Scientist: How does a nanobody grip a surface where oily side chains lie among acidic and basic ones? Covering the oily parts pays, but burying a charge without a partner costs. The target is the Stage 0 sporulation protein A homolog from a Clostridiaceae bacterium.

Target sequence: MRYVVVDDEPKIRQGLAAFLTNRKDCEEVASFGTASAAYEYLSNQPVDVLLTDIRMPGLSGLELIERLRTNYPDLDIIIISGYGEFGYAQKALELGVRQYLTKPTDLIKLTRVLDDLASEHMESPLPEDLMIRNVISFMEHNLDRDIRLSHLADIGFVTPNYLCRRFKELTNSSPMEYLTRLRLEKAKNLLQDPSYSVEVIAQKAGYNSRRSFSRAFNREYGLSPQDFRNKNNQE

Starting nanobody: QVQLVESGGALVQPGGSLRLSCAASGFTVETNAMRWYRQAPGKEREWVAGMLSLVGITSYEDSVKGRFTISRDDARNTVYLQMNSLKPEDTAVYYCNVYRGREYWGQGTQVTVSS

In silico complex, binder last:
């Protein structure tokens, strides 16, 4: 796994970096004294796990996380913070952090969290390639939006041609074919809830019209969205 | 793989109590941030309570503070939501949630508070 550590205190930053470097799963550790430097790095490099403090000069750790979540909704984030900062716990939970640990850092607890993360990566049905996982994560959180191949390539830090080749190698699909399947799977699940109209489902699955949705759904599943719903309601 | 199963939803009178359960599999609740959400008819899903398990930090939405308590049982790998002094506005489907690189949701359990 690739780690980033952000803490303005050099001894804490260096201690965490050394601890992470000694892990069997460690491929790379980068450390930064400011959230701004970390944000620039994270905007140009794929990362598996971010360990960040909250209170730092300039940009706070929570502001760093907020900015990252737009493009990296599934980035695993661990907050390491002073005891008296528990008032940030609600915001941390809203931002989807993996865990909140107090200073001084309990390395036994940190080890348990990181071992759980490493086990998840080994057991995931998703591709092992971090770039491809980041692209899939972005798709899954933005299905209802207009998604272009060029933006997916930007998320992956690659050219569109490289993304298509690599995506095909790991998923047996082009990025846009994979996106279409994700959208139709979401629509299939939403059709099980009768409170959603087919038109609302089409919009939530990122289709501009019910007609284009119905054609794509029929091509993938062999029946119309309404027929699929009717068949399931008889069960 | 990761699975969350909520249970314990029921019809109760105003002022009553319920305990919801979220049985987890494929991960341990101890090492993960666990959350409860609810969705009332015609409304968006809203956060209710959360737990950052390793440090025992809990947080609650303002309208449920003092009435609802989130807890866990590590031996059963289960998270609970104890709901006391229930009000009609607490009527919703309640969902358990975990963030393990992505969001995972349970199927939900219906809580109805009416006389």
């Amino acid at each position: 796994m690739r780690y980033v550590v952000v803490d303005d205190e050099p001894k804490i930053r260096q201690g965490l970096a050394a601890f992470l470097t000694n892990r069997k799963d460690c491929e790379e550790v980068a450390s930064f004294g400011t959230a701004s430097a970390a944000y620039e790095y994270l905007s140009n490099q794929p990362v598996d796990v971010l360990l960040t403090d909250i209170r730092m000069p300039g940009l706070s750790g929570l502001e760093l996380i907020e900015r990252l979540r737009t493009n990296y909704p599934d980035l695993d984030i661990i907050i390491i913070s002073g005891y008296g900062e528990f008032g940030y716990a609600q915001k941390a939970l809203e931002l989807g952090v993996r865990q909140y640990l107090t200073k001084p850092t309990d390395l036994i607890k940190l080890t348990r969290v990181l071992d759980d993360l490493a086990s998840e990566h080994m057991e995931s049905p998703l591709p092992e390639d971090l770039m491809i996982r980041n692209v899939i994560s972005f798709m899954e959180h933005n299905l209802d939006r207009d998604i272009r191949l060029s933006h997916l390539a930007d998320i992956g830090f690659v050219t569109p041609n490289y993304l298509c080749r690599r995506f095909k190698e790991l998923t047996n699909s082009s990025p846009m074919e994979y996106l279409t399947r994700l959208r139709l799977e979401k629509a299939k699940n939403l059709l099980q809830d009768p409170s959603y109209s087919v038109e609302v489902i089409a919009q939530k699955a990122g289709y501009n019209s019910r007609r284009s949705f119905s054609r794509a759904f029929n091509r993938e599943y062999g029946l119309s969205p309404q027929d699929f719903r009717n068949k399931n309601n008889q069960e | 793989q990761v699975q969350l199963v909520e249970s314990g939803g029921a019809l109760v009178q105003p002022g009553g109590s319920l305990r919801l359960s979220c049985a987890a599999s494929g991960f341990t609740v101890e090492t993960n941030a666990m959350r409860w959400y609810r969705q009332a008819p015609g409304k968006e899903r809203e956060w209710v309570a959360g737990m950052l398990s390793l440090v025992g930090i809990t947080s609650y939405e303002d309208s449920v503070k003092g009435r609802f308590t989130i807890s866990r049982d590590d031996a059963r790998n289960t998270v609970y939501l104890q709901m006391n002094s229930l009000k009609p506005e607490d009527t919703a489907v309640y969902y358990c949630n975990v963030y393990r690189g992505r969001e995972y949701w349970g199927q939900g359990t219906q809580v109805t508070v009416s006389s």

Colleague: The structures are computer models, and every outcome is a prediction drawn from them, not a measurement. Numbering is sequential along each chain and follows no antibody scheme. Each step mutates the parent, meaning the best binder so far.

Scientist: What does p.Thr31Phe do in CDR1?

Colleague: It ranks lower than the starting design. A small hydroxyl-bearing side chain becomes an aromatic ring, but neither design has a reliable placement on the target, so contacts cannot explain the difference.

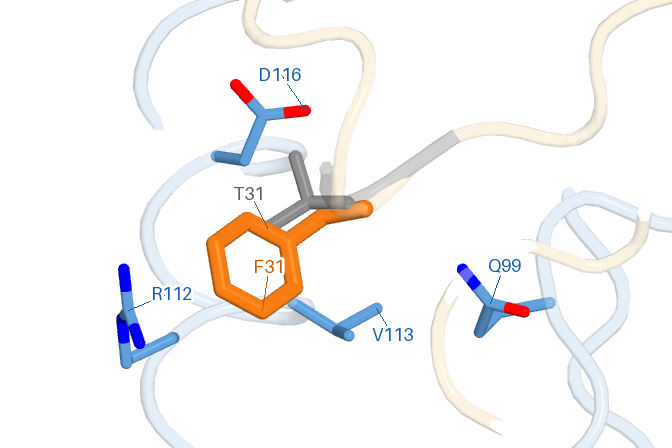
The p.Thr31Phe site with target Gln99, Arg112, Val113 and Asp116; in close-ups the old side chain is gray, the new one orange and target residues blue. These views use one predicted model apiece and draw its polar contacts as dashes; some don't hold up in repeat predictions, and the text doesn't count them.

Scientist: And p.Ser53Ala, p.Val55Thr and p.Ser59Leu together in CDR2?

Colleague: The set is computed to be unfavorable. Two positions lose a hydroxyl and another gains one, while the binding geometry remains uncertain.

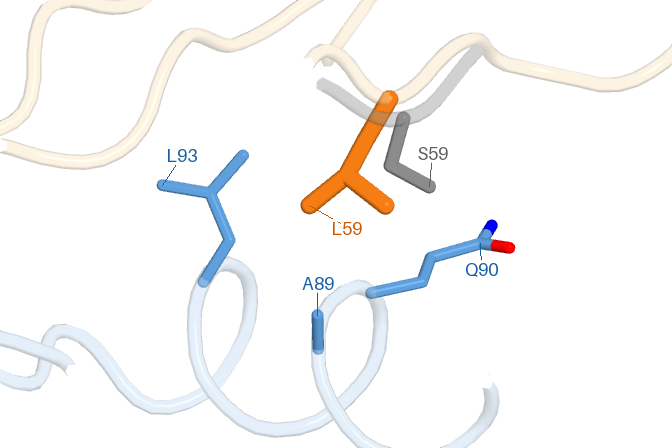
The p.Ser59Leu site with target Ala89, Gln90 and Leu93.

Scientist: What about adding charges, with p.Asn32Arg in CDR1 and p.Leu54Asp in CDR2?

Colleague: That is predicted to be harmful. There is still no dependable model of the complex to show whether either charge finds a partner, and the starting design remains the parent.

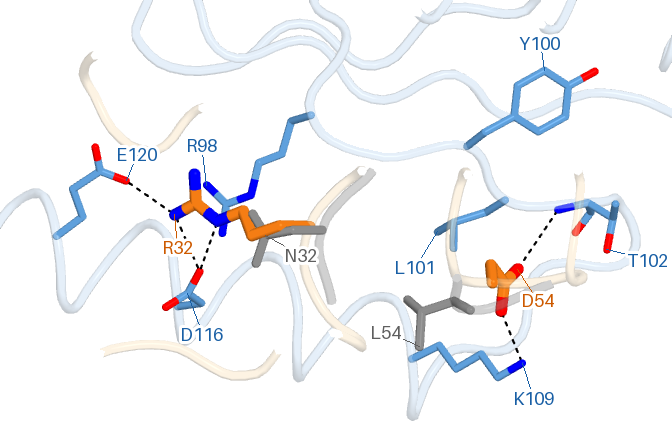
The p.Leu54Asp and p.Asn32Arg sites with target Arg98, Tyr100, Lys109, Asp116 and Glu120.

Scientist: How does p.Gly101Arg fare in CDR3?

Colleague: It ranks far higher and becomes the parent. The nanobody now has a well-defined position. Its Arg101 lies against target Asp74, Glu120 and Leu126, forms a salt bridge with Glu120 and hydrogen-bonds to the backbone of Ser124. Glycine has no side chain to offer this acidic patch, whereas arginine's long, positive one plausibly anchors the loop there.

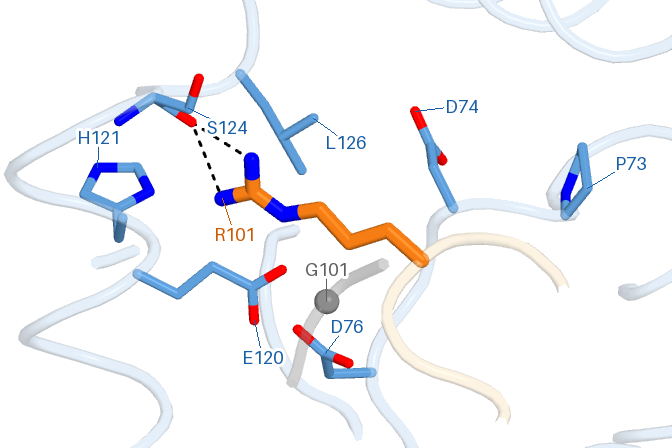
The p.Gly101Arg site with target Asp74, Glu120, Ser124 and Leu126.

Scientist: What comes of p.Val55Leu in CDR2 with p.Tyr99Arg in CDR3?

Colleague: The pair is predicted to be harmless, ranking about level with the parent, which stays. Binder Val55 touches target Tyr100 and Leu101, while leucine keeps only Leu101. Binder Arg99 preserves the tyrosine's contact with target Gly96 and its hydrogen bond to the Pro73 backbone, but puts a positive charge near target Arg69, where the ring rested. Gains and losses elsewhere may roughly cancel.

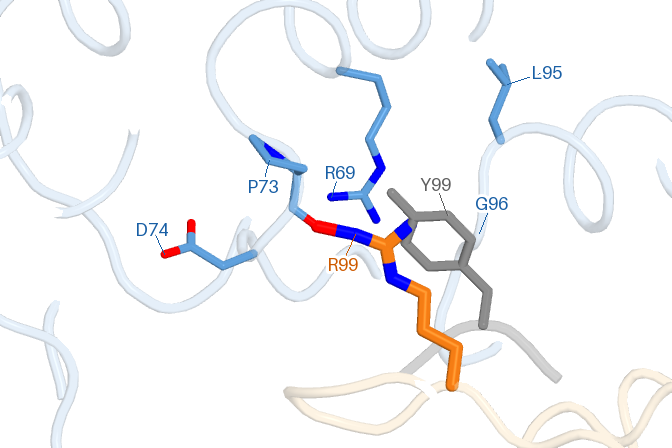
The p.Tyr99Arg site with target Arg69, Pro73 and Gly96.

Scientist: And p.Thr31Tyr with p.Ser59Gln?

Colleague: They are expected to reduce affinity. Binder Thr31 sits against target Arg112, Val113 and Asp116, hydrogen-bonding to Asp116. Tyrosine loses that bond and the Val113 contact, and the salt bridge from binder Glu30 to target Arg112 goes too. Glutamine meets target Ala89, Gln90 and Leu93 more fully than serine does, so closer contact at one spot does not ensure an overall gain.

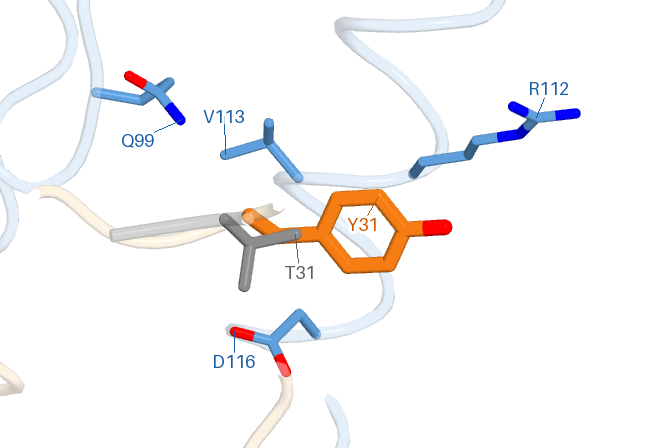
The p.Thr31Tyr site with target Gln99, Arg112, Val113 and Asp116.

Scientist: What does p.Thr31Phe do alone, now that the parent carries Arg101?

Colleague: It ranks far lower. Binder Phe31 touches target Arg112 and gains a backbone hydrogen bond to Gln99, but gives up Val113 and Asp116. In this parent, a compact hydrogen-bonding side chain seems to suit that target helix better than a ring.

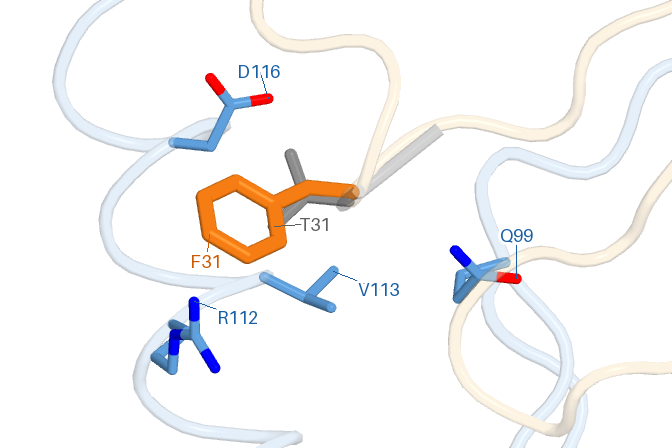
The p.Thr31Phe site with target Gln99, Arg112, Val113 and Asp116.

Scientist: How about p.Arg101Lys, which keeps the charge?

Colleague: It is expected to reduce affinity greatly, and the nanobody can no longer be placed with confidence. Positive charge alone is apparently insufficient. Arginine's broad guanidinium group may engage target Glu120 and the Ser124 backbone together in a way that lysine's single amine cannot.

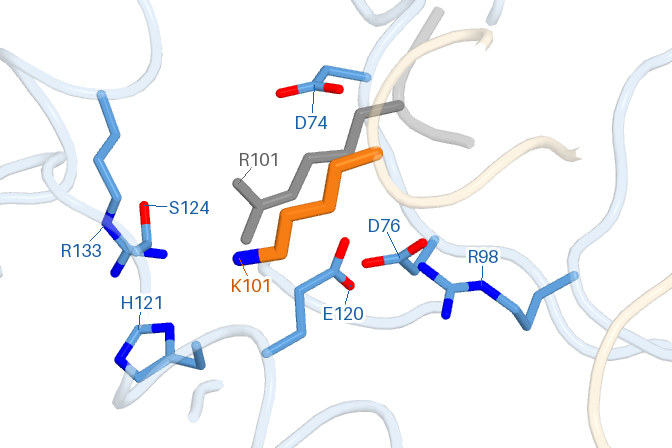
The p.Arg101Lys site with target Asp74, Asp76, Glu120 and Ser124.

Scientist: What follows from p.Glu30Trp, p.Thr31Ile and p.Arg101Asp?

Colleague: The combination is computed to be strongly unfavorable, leaving no trustworthy binding geometry. It removes the side chains that bond to target Arg112, Asp116 and Glu120, respectively. Aspartate would also face an acidic patch, so repulsion is plausible, though this step cannot apportion the blame.

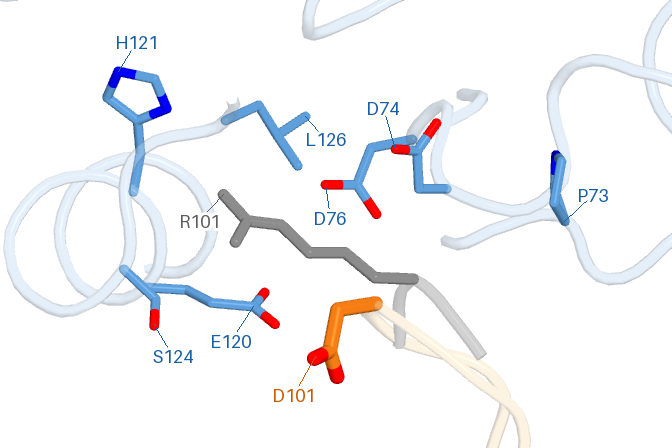
The p.Arg101Asp variant laid onto the parent's pose, with target Asp74, Asp76, Glu120 and Ser124.

Scientist: And p.Met51Trp and p.Ile57Met in CDR2, with p.Arg100Gln in CDR3?

Colleague: That design ranks lower. Binder position 51 only grazes target Leu93 either way, and position 57 trades target Phe86 and Tyr100 for the smaller Gly84 and Ala89. Binder Arg100, despite lying near the like-charged target Arg98, forms salt bridges with Asp116 and Glu120. Glutamine instead hydrogen-bonds to Arg98 and Glu120. Losing either the charge pairing or the aromatic neighbors could account for the drop.

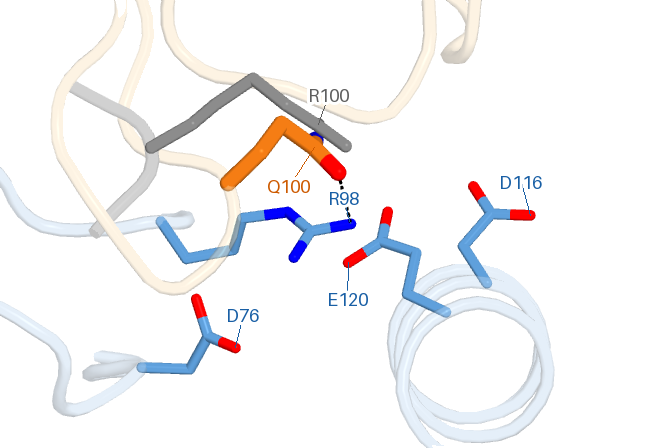
The p.Arg100Gln site with target Arg98, Asp116 and Glu120.

Scientist: What about p.Ala33Trp in CDR1 with p.Arg100Glu?

Colleague: They are predicted to be very harmful, and the placement becomes uncertain. In the parent, Ala33 bonds backbone to backbone with target Arg98, a close approach that tryptophan might obstruct. Glutamate would put a negative charge beside target Asp116 and Glu120. Either mutation could be responsible.

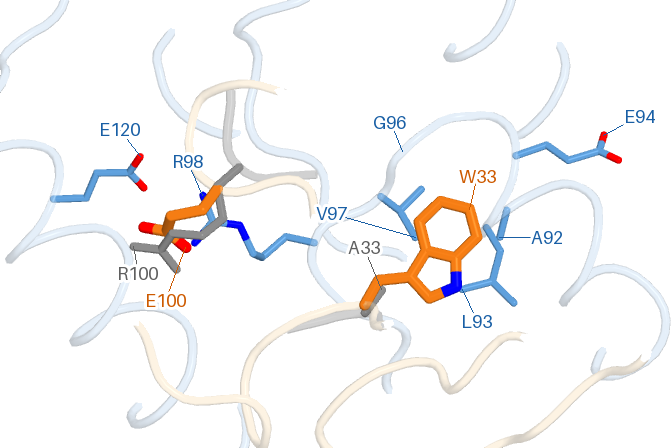
The p.Ala33Trp and p.Arg100Glu variant laid onto the parent's pose, with target Leu93, Val97, Arg98 and Glu120.

Scientist: How do p.Met34Leu in CDR1 and p.Gly50Glu in CDR2 fare?

Colleague: They rank far lower, again without a settled position on the target. Both original residues merely brush target Leu93, so their contacts explain little. Perhaps a charged side chain does not fit where glycine sits, or the nanobody's own packing is disturbed.

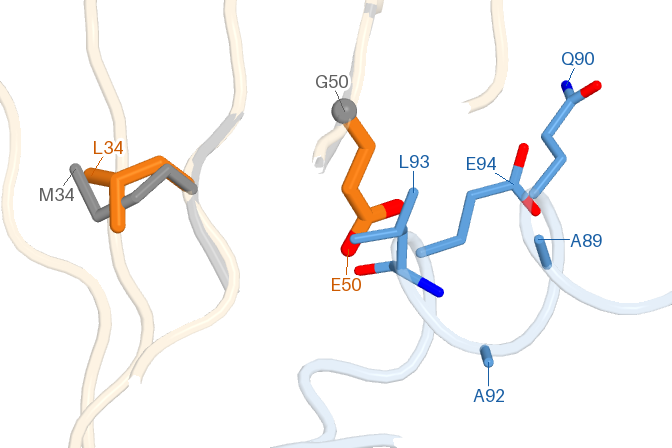
The p.Gly50Glu and p.Met34Leu variant laid onto the parent's pose, with target Ala89, Leu93 and Glu94.

Scientist: And p.Thr31Tyr by itself?

Colleague: It is computed to be unfavorable. Tyrosine again touches target Arg112 and Asp116 but lacks threonine's hydrogen bond and Val113 contact, and binder Glu30 again loses its salt bridge. These losses therefore do not require the earlier glutamine at binder position 59.

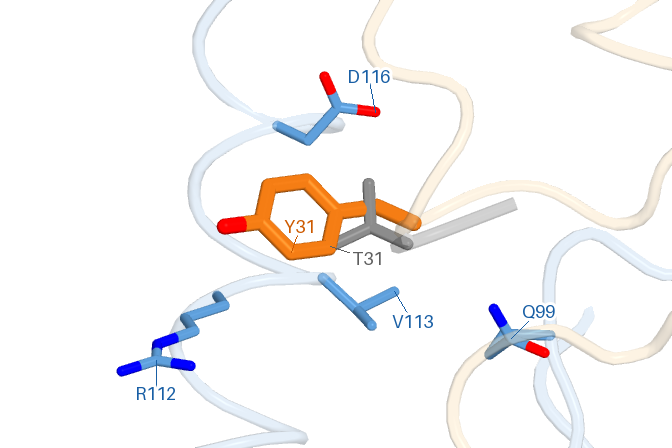
The p.Thr31Tyr site with target Gln99, Arg112, Val113 and Asp116.

Scientist: What happens with p.Thr31Phe, p.Leu52Phe and p.Tyr99Arg together?

Colleague: They are expected to enhance affinity, and all three pass into the new parent. In CDR2, Leu52 touches target Ala89, Leu93 and Tyr100. Phenylalanine keeps these and adds Ala92, Val97, Arg98 and Gln99, apparently filling a largely nonpolar hollow between helix and strand. Binder Phe31 trades threonine's bond to target Asp116 for a backbone bond to Gln99, while resting on Arg112 and Asp116. Binder Arg99 retains the bond to target Pro73, near the positive Arg69.

Phe52 is the likeliest source of the gain, since Phe31 alone ranks far lower and Arg99 belongs to a neutral pair, but this step does not isolate it.

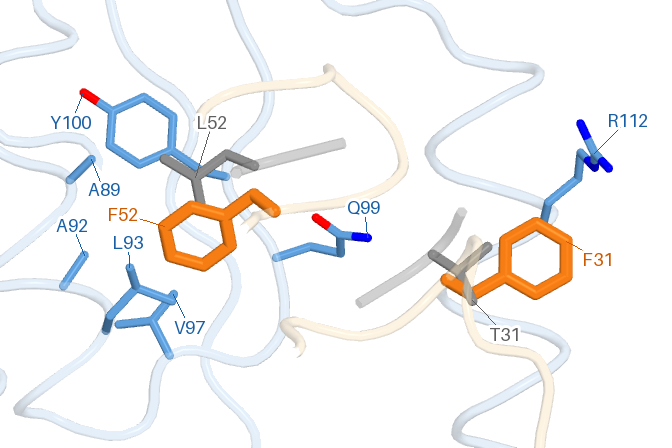
The p.Leu52Phe and p.Thr31Phe sites with target Ala89, Ala92, Leu93, Val97, Tyr100 and Arg112.

Scientist: From that parent, what do p.Met51Phe and p.Phe52Leu do?

Colleague: The result ranks lower. Binder position 51 still hardly reaches target Leu93, while leucine at 52 falls back to target Ala89, Leu93 and Tyr100. New contacts from binder Ser53 and Leu54 do not appear to compensate. This supports a role for the ring at 52, although two positions change.

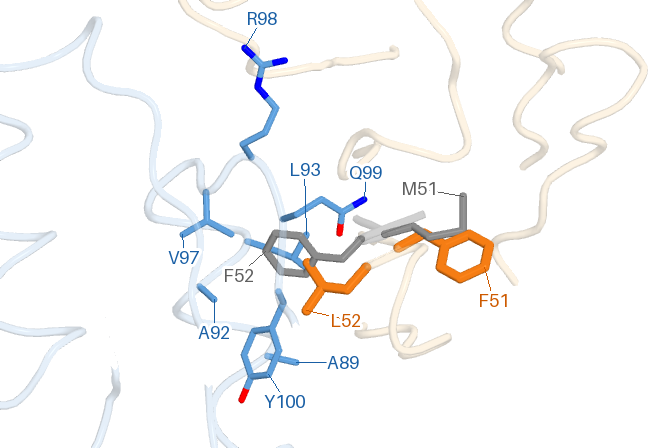
The p.Phe52Leu and p.Met51Phe sites with target Ala89, Ala92, Leu93, Val97 and Tyr100.

Scientist: And p.Phe52Ile alone?

Colleague: It is predicted to be very harmful. Isoleucine reaches only target Leu93 and Tyr100. With a single mutation the lesson is clearer: being hydrophobic is not enough here, and the hollow probably needs the reach and flat shape of the ring.

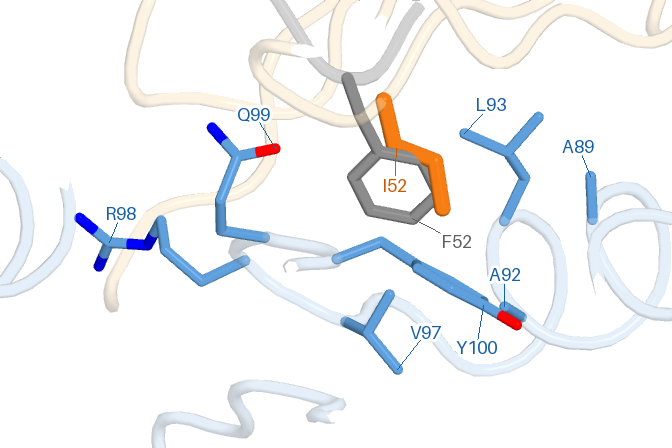
The p.Phe52Ile site with target Ala89, Ala92, Leu93, Val97 and Tyr100.

Scientist: What about p.Ser53Val with p.Val55Leu?

Colleague: The pair is computed to be favorable and is carried forward. Binder position 53 only skims target Gln99 before and after. Leucine at 55 keeps valine's contact with target Leu101 and extends to Lys109, perhaps along its hydrocarbon stem, while binder Leu54 regains target Gln99. That wider coverage may explain the gain, but Leu55 also appears in the earlier neutral pair, so neither mutation earns sole credit.

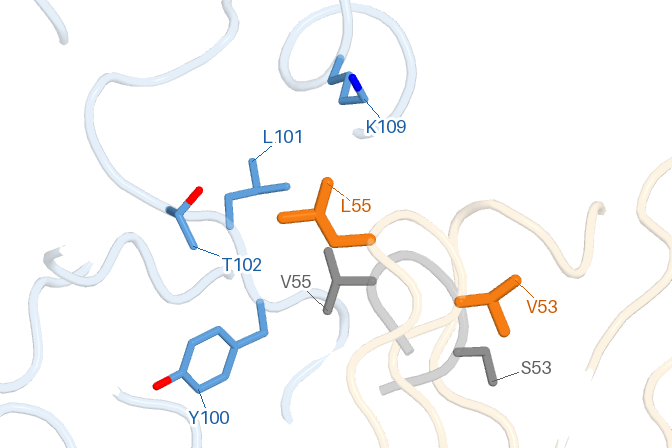
The p.Val55Leu and p.Ser53Val sites with target Tyr100, Leu101, Thr102 and Lys109.

Scientist: Which design is best overall?

Colleague: That one, which ranks far higher than the start and has a confidently modelled interface. It carries p.Thr31Phe, p.Leu52Phe, p.Ser53Val, p.Val55Leu, p.Tyr99Arg and p.Gly101Arg.

Final nanobody: QVQLVESGGALVQPGGSLRLSCAASGFTVEFNAMRWYRQAPGKEREWVAGMFVLLGITSYEDSVKGRFTISRDDARNTVYLQMNSLKPEDTAVYYCNVRRRREYWGQGTQVTVSS

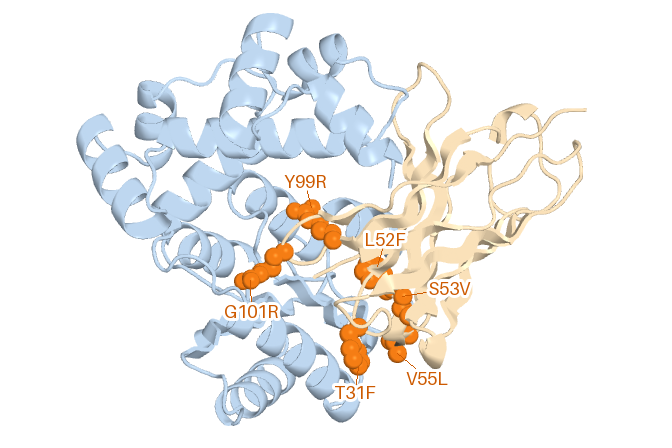
The whole final complex, with the target pale blue, the binder pale orange and side chains that differ from the start as orange spheres.

Scientist: So what does this target want from a binder?

Colleague: The predictions favor arginine against the acidic patch and an aromatic ring in the nonpolar hollow. Binder position 101 needs arginine to engage target Glu120 and the Ser124 backbone, with binder Arg100 alongside, pairing with target Asp116 and Glu120. Position 52 does best with phenylalanine, set among target Ala89, Leu93, Val97 and Tyr100. Nearby, the binder's aliphatic Leu54, Leu55 and Ile57 cover the target strand and its surroundings, while CDR1 supplies backbone hydrogen bonds to target Arg98 and Gln99 and a salt bridge to Arg112.

The predictions disfavor lysine at binder position 101 and smaller aliphatic side chains at 52. Acidic residues at 50, 100 or 101 and bulk at 33 also look risky, though that evidence comes only from combined mutations. A ring at 31 ranks lower whenever it is introduced alone, so the presence of Phe31 in the best design does not show that it helps.